# Fitting a nanobody to a cyanobacterial cyclic nucleotide-binding protein

A surface that mixes oily side chains with charges and exposed backbone poses a chemical problem: a binder must cover the nonpolar parts while replacing the hydrogen bonds that polar groups lose when water leaves. The target here, a cyclic nucleotide-binding domain-containing protein from Cyanobacteriota, presented such a surface across several loops and strands.

Target sequence: MNALDTMRALASKGEVLQIPAGQLIFSSGETGDCMFGVLEGSVELSWNEETGHEIIQAGDVFGAGALVTPEHRRYGNAKAISDCQLLMMNREKFLFAVQESPMFAIELLGSIDQRLRQLKDCTKVS

Starting nanobody: QVQLQESGGGLVQAGGSLRLSCAASGSIDSVNSMGWYRQAPGKLRELVAAITRGGITDYADSVKGRFTISRDNAKNTVYLQMNSLKAEDTAVYYCNALIKTEERYRLYWGQGTQVTVSS

The two are predicted to dock like this:
């Protein structure tokens, strides 16, 4: 079971967003109050004036940084690069999920660590 | 009930200008990103321009330098200034907005406004 599976298990019907390609989901510096899971489609995260970027595929999650950092701000920009179905989880449900299923937090840490390792590999000079 | 209402479409000569407006109304906690899409007959709906609450913008390559998106956050209104219009800009233009109501986000669409560019 991964973090998206837990988000699905806790979701109500009205928390799935249909987002067309090109839609901005959030931008750097905005206050954020939710995270997202990608049910279908792909989302591009970008930062540092688009010099860094990452593609989040269906099956993965993004946007948790605003829920866990003290200032609740988005670090980068998120844009749908295809038509997407996104699952939204607000901070209240996030805290409930961590409390009632600590494996949710472990799954998130695993996902974040894997993505961090991929970014570290991309910064290698040959 | 949240509604988006477009205005400003019409018939215009090539090289001309139009300004589209779209206002969000109803029970709204906040309006996040807003955008303009267009759909020509027989084609898929495509992004034209998008803007975040903080004013960060993105444009389709086909309209860069000719179209400008802006917003008035106090009025929950997004605008599209369209200059140097071409025949290929003919389409129905739709606004959308990611809107929070009662702790839920939803993407709302307007009903569309026709823009026709004649040669």
């Amino acid at each position: 079971m991964n973090a998206l599976d837990t988000m699905r298990a806790l979701a109500s019907k009205g928390e799935v967003l249909q987002i067309p390609a090109g839609q901005l989901i959030f931008s750097s510096g905005e206050t954020g109050d939710c995270m997202f899971g990608v049910l279908e489609g792909s989302v591009e995260l970008s930062w540092n004036e688009e010099t860094g970027h990452e593609i989040i595929q269906a099956g993965d999650v993004f946007g948790a940084g605003a829920l866990v950092t003290p200032e609740h701000r988005r670090y980068g920009n998120a844009k749908a690069i295809s038509d997407c179905q996104l699952l939204m989880m607000n901070r209240e449900k996030f805290l409930f999920a961590v409390q009632e299923s600590p494996m949710f937090a472990i799954e998130l840490l695993g996902s974040i660590d894997q993505r961090l390792r991929q970014l570290k590999d991309c910064t290698k000079v040959s | 009930q949240v509604q988006l209402q477009e205005s400003g479409g019409g018939l215009v000569q090539a090289g001309g200008s139009l300004r589209l407006s779209c206002a969000a109304s109803g029970s709204i906690d906040s309006v996040n990103s807003m955008g303009w899409y267009r759909q020509a007959p027989g084609k898929l709906r495509e992004l034209v321009a998008a803007i975040t609450r903080g004013g960060i913008t993105d444009y389709a390559d086909s309209v860069k330098g000719r179209f400008t998106i802006s917003r008035d956050n106090a009025k929950n209104t997004v605008y599209l200034q369209m200059n140097s219009l071409k025949a290929e800009d003919t389409a129905v233009y739709y606004c959308n907005a990611l809107i929070k109501t009662e702790e839920r986000y939803r993407l709302y669409w307007g009903q569309g406004t026709q823009v026709t560019v004649s040669s």

All structures and outcomes were computed, and none was backed by experiment. Each step mutated the parent sequence, meaning the best binder so far. Numbering ran sequentially along each chain, without an antibody scheme.

## CDR3 and the target's strands

Step 1 made N96K, replacing an asparagine that hydrogen-bonded to target Q23. With this mutation, the complex was predicted to form far less readily. No reliable pose emerged, but a long, charged lysine probably could not stand in for the compact amide.

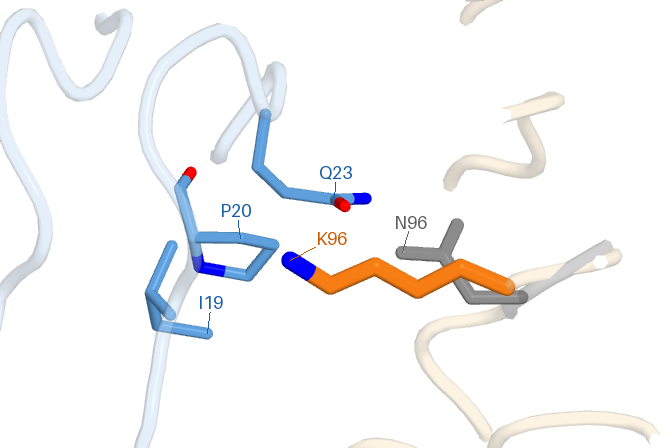
N96K is overlaid on the parent's pose near target I19, P20 and Q23, with the old side chain gray, the new one orange and target residues blue. These views use one predicted model apiece and draw its polar contacts as dashes; the text follows the consensus of the predictions, so the two can differ.

Step 2, Y105I, removed a tyrosine that hydrogen-bonded to target D33 and lay against D33 and C34. For this binder, modelled association was disfavored relative to the parent sequence. Isoleucine only grazed target L17, D33, C34 and M88, and binder R104 lost its bond to target S12. The mutation apparently gave up contacts without securing replacements.

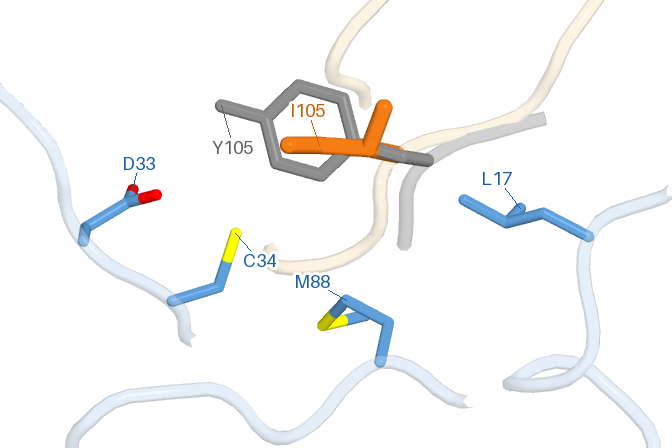
Y105I is shown with target L17, D33, C34 and M88.

Step 3 changed the same tyrosine by Y105L and added L107V, at a leucine resting on target I19 and P20. Due to the pair, the predicted interaction was reinforced, and both mutations were kept. L105 settled against target L17 and F36, V107 against target P20 and Q23, and binder L98 against target I25. This nonpolar packing may have outweighed lost bonds to target S12, S27 and D33, although neither mutation was tested alone.

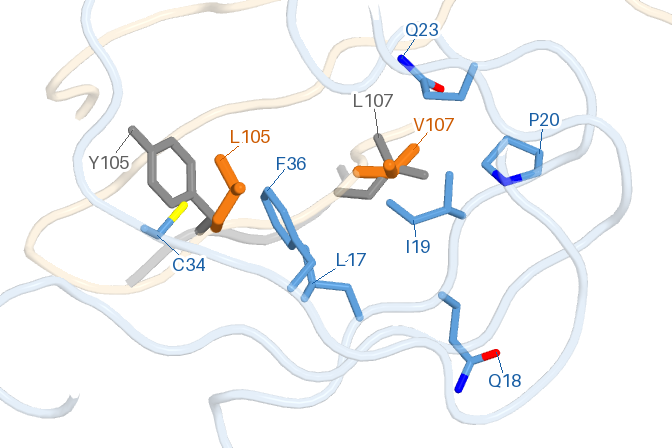
Y105L and L107V are shown with target L17, I19, P20, Q23 and F36.

## The three CDRs around the target's loops

Step 4 combined S33K and T52N. In CDR1, S33 had hydrogen-bonded to target Q23 and the L24 backbone, while T52 in CDR2 had leaned on target L24 and S27. Following these mutations, the nanobody was expected to bind far more weakly. Its placement became uncertain, perhaps because positions so close to the target loop had little room for longer side chains.

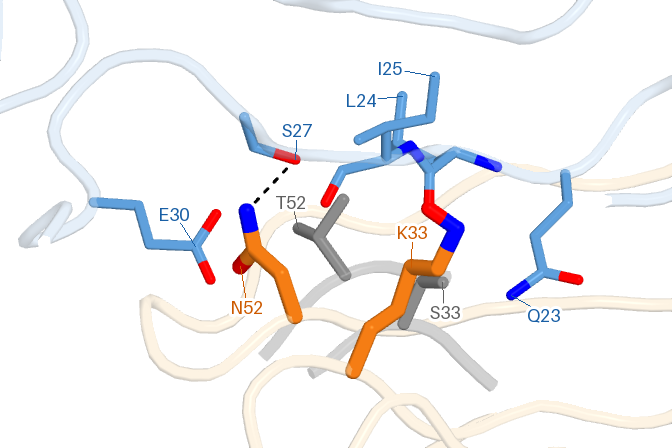
S33K and T52N are shown with target Q23, L24, S27 and E30.

Step 5 introduced A50W, L98W and R106N. A50 had touched target L24, L98 had touched target I25, and R106 had bonded to the backbone of target G14 and V16. Checked in silico, the trio looked like a large downgrade. No dependable complex was found. Crowding by two tryptophans was plausible, but so was a cost from losing the arginine.

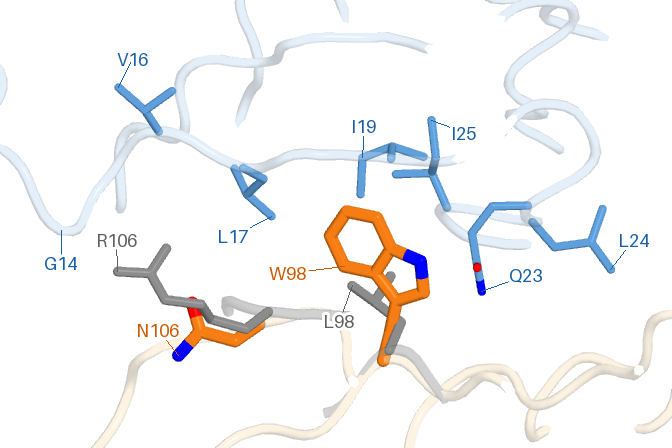
L98W and R106N are overlaid on the parent's pose near target G14, V16 and I25.

Step 6, I56L, altered a CDR2 residue that merely brushed target L24, S27 and N77. With leucine there, the complex was predicted to form more readily, and this became the parent sequence. L56 packed against target S27 and N77, binder T52 bonded to target S27 and E30, and the binder's G54 backbone also reached E30. Moving the side chain's branch outward probably let CDR2 seat better, though binder L105 slipped off target L17.

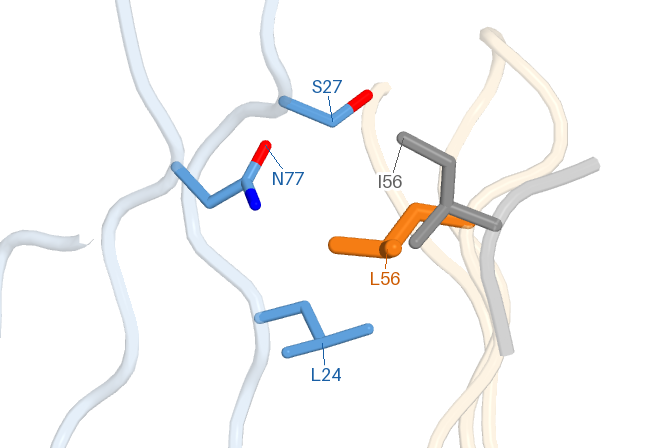
I56L is shown with target L24, S27 and N77.

Step 7 made T52I, N96S and K100A. The old residues had supplied, respectively, hydrogen bonds to target S27 and E30, a hydrogen bond to target Q23, and a salt bridge to target D33. Computed association was strongly disfavored relative to the parent. There was no trustworthy pose, possibly because three polar attachments were disturbed at once.

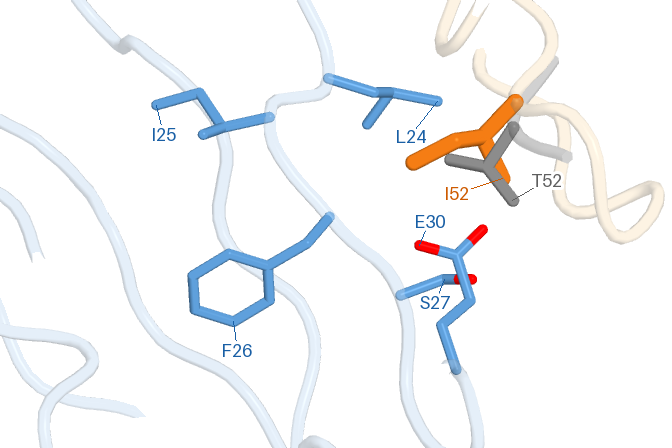
T52I is shown with target L24, F26, S27 and E30.

## CDR3 beside target F36

Step 8, L105V, shortened the leucine lying on target F36. The mutation severely undermined the predicted interaction. Valine met target M88 instead, and binder T52 and G54 lost their bonds to target E30. Like isoleucine earlier, valine branched right beside the backbone, a shape that seemed ill suited to reaching F36.

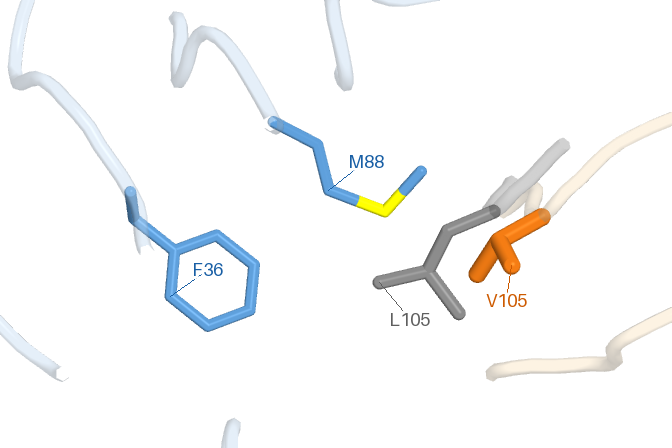
L105V is shown with target F36 and M88.

## CDR1 and CDR2 along target L24

Step 9 combined S33N, I51L and T52P. S33 had bonded to target Q23 and L24, I51 had skimmed L24, and T52 had bonded to target S27 and E30. After these mutations, predicted binding was much weaker. The model settled on no clear arrangement. Proline's lack of both a hydroxyl and a backbone NH offered one explanation, but its effect was not isolated.

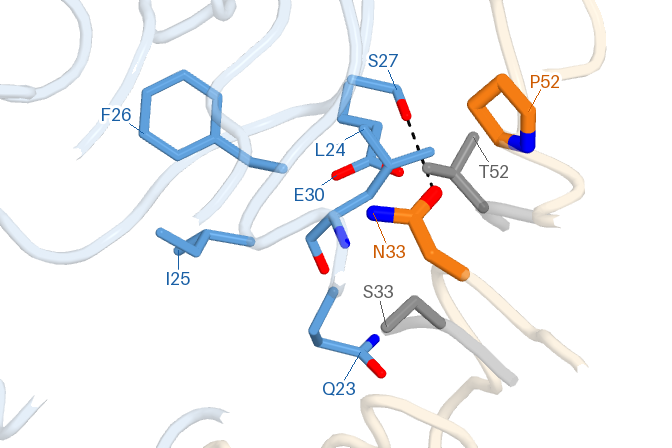
S33N and T52P are shown with target Q23, L24, S27 and E30.

Step 10 made S33Y alone, replacing the serine that held target Q23 and the L24 backbone. In silico, it looked like a major downgrade. Again no reliable pose appeared. Lysine, asparagine and tyrosine were all larger than serine, so a tight space at this position would account for all three variants.

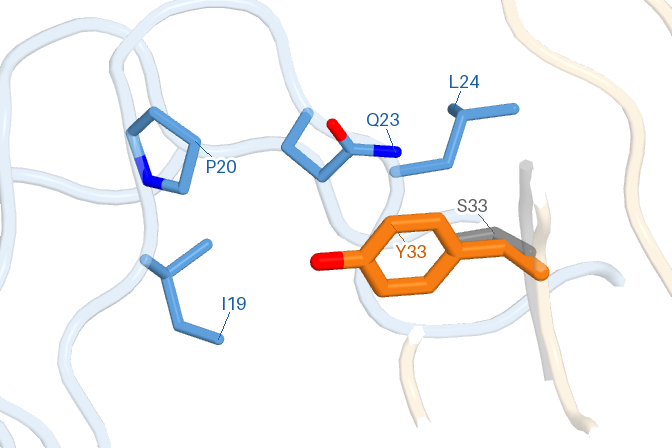
S33Y is shown with target I19, P20, Q23 and L24.

Step 11, D58N, neutralized a CDR2 aspartate that rested on target L24 and formed a salt bridge with target K79. The complex was predicted to form about as readily, so the parent stayed. N58 kept the L24 contact and bonded to the target's G22 backbone, as an amide donor can. That gain and others nearby seemingly offset the loss of the salt bridge and of bonds to target Q23 and E30.

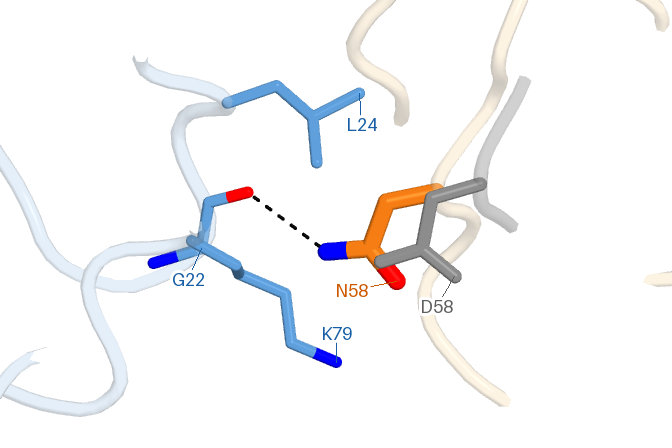
D58N is shown with target G22, L24 and K79.

## The CDR2 and CDR3 flanks

Step 12 paired D58N, again at the partner of target K79, with E103G, at a CDR3 glutamate bonded to target N90. Modelled association was on par with the parent sequence, and neither mutation was kept. N58 behaved as before, while G103 made no lasting contact, suggesting that the glutamate's bond contributed little.

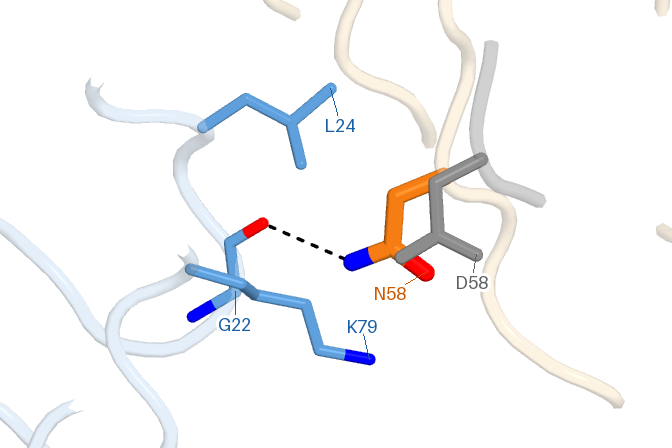
D58N, one of this step's mutations, is shown with target G22, L24 and K79.

Step 13 made L56I, L98V and L105T. These leucines had covered target S27 and N77, target I25, and target F36, respectively. Due to the three mutations, the computed interaction was badly undermined. No pose could be trusted, but each replacement branched next to the backbone, a shape that had already fared worse than leucine at positions 56 and 105.

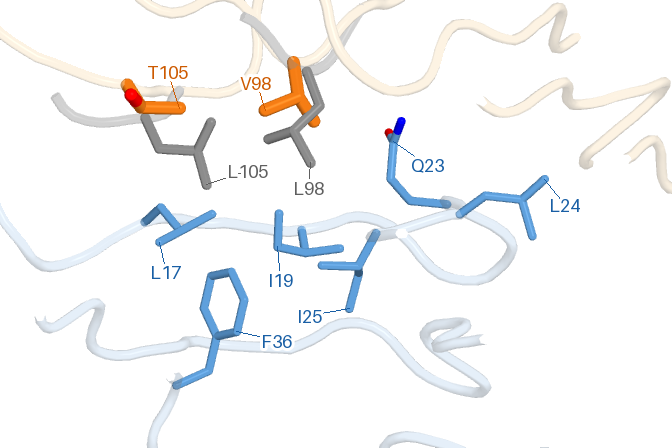
L105T and L98V are overlaid on the parent's pose near target L17, I25 and F36.

Step 14 combined M34Y, D58N and R104L. M34 in CDR1 had lacked a steady target contact, D58 had paired with target K79, and R104 had grazed target G14. Following these mutations, the nanobody was predicted to bind more strongly, and all three were carried forward. N58 bonded to the target's G22 backbone, and binder T52 gained packing on target F26. Y34 only brushed target Q23, and L104 target E15 and M88. Since D58N alone had been neutral, one or both companions presumably mattered, but their faint contacts did not explain how.

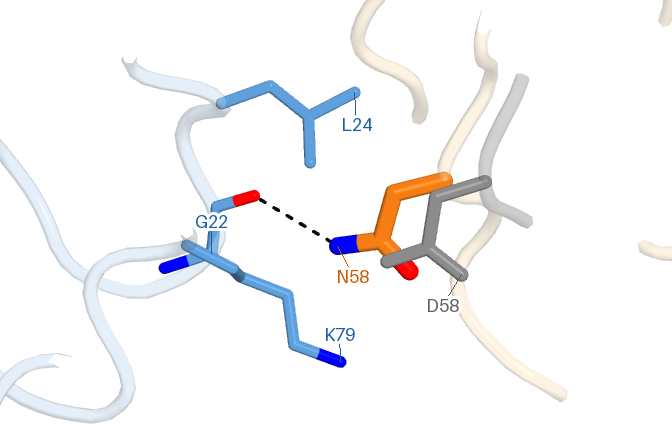
D58N is shown beside target G22, L24 and K79.

Step 15, R106Y, replaced an arginine that by then only skimmed target G14 and L17. Checked computationally, it looked like a wash and was not retained. Tyrosine touched the same residues just as lightly, suggesting a peripheral position, and its neighbors' new contacts with target M88 and N90 brought no clear benefit.

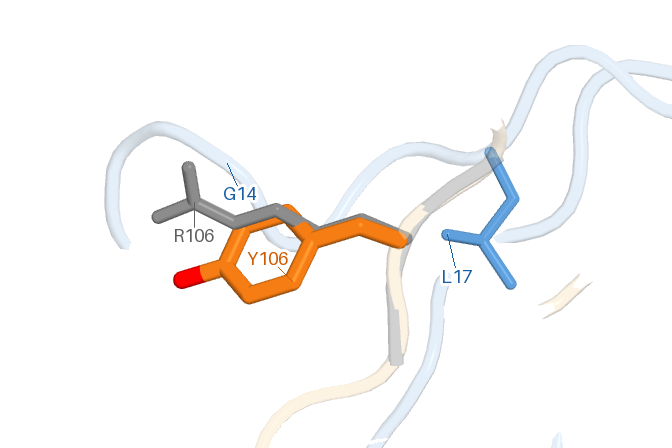
R106Y is shown with target G14 and L17.

Step 16 made I51K, T57E and L104F. I51 and T57 had lightly touched target L24, and L104 had grazed target E15 and M88. The complex was expected to form about as readily, leaving the parent unchanged. K51 and E57 still brushed L24, and F104 had no steady partner, so these side chains probably lay outside the core of the interface.

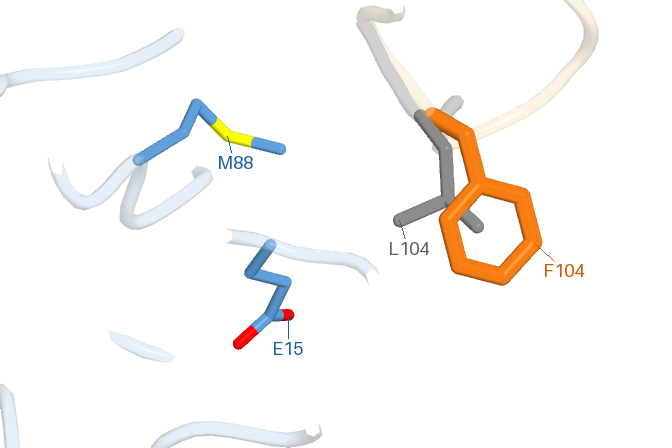
L104F is shown with target E15 and M88.

## The whole interface

The best design came from step 14 and carried M34Y, I56L, D58N, R104L, Y105L and L107V. Its interface was modelled with confidence and predicted to be far better than the starting one.

Final nanobody: QVQLQESGGGLVQAGGSLRLSCAASGSIDSVNSYGWYRQAPGKLRELVAAITRGGLTNYADSVKGRFTISRDNAKNTVYLQMNSLKAEDTAVYYCNALIKTEELLRVYWGQGTQVTVSS

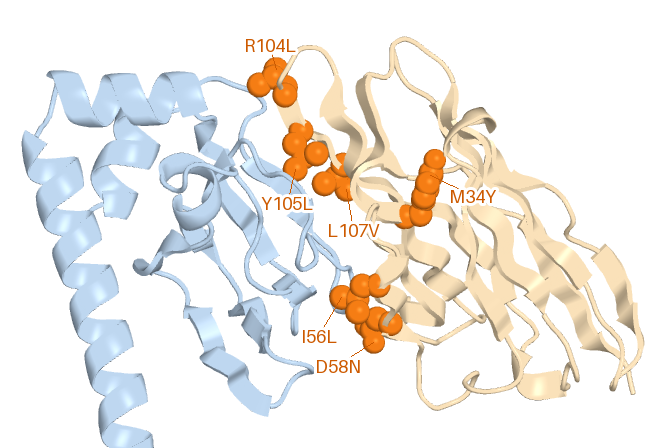
The final complex is shown with the target pale blue, the binder pale orange and side chains that differ from the start as orange spheres.

The predictions favored compact polar side chains facing the target's loops: binder S33 at the target's L24 backbone, T52 at target S27 and E30, and N96 at target Q23. The binder's framework residues Y37, L47 and W109, never mutated, covered target P20 through Q23. Positive charges at binder R53 and K100 met target E30 and D33, though neither was tested alone.

For packing, the predictions favored leucine at binder 56, against target L24, S27 and N77, and at binder 105, against target L17 and F36. Evidence for leucine at binder 98 was less direct. Binder position 58 accepted aspartate or asparagine, while 51, 57, 103, 104 and 106 each tolerated a change. The models argued against enlarging S33, placing lysine at 96, using side chains branched beside the backbone at 56 or 105, and removing several polar attachments together.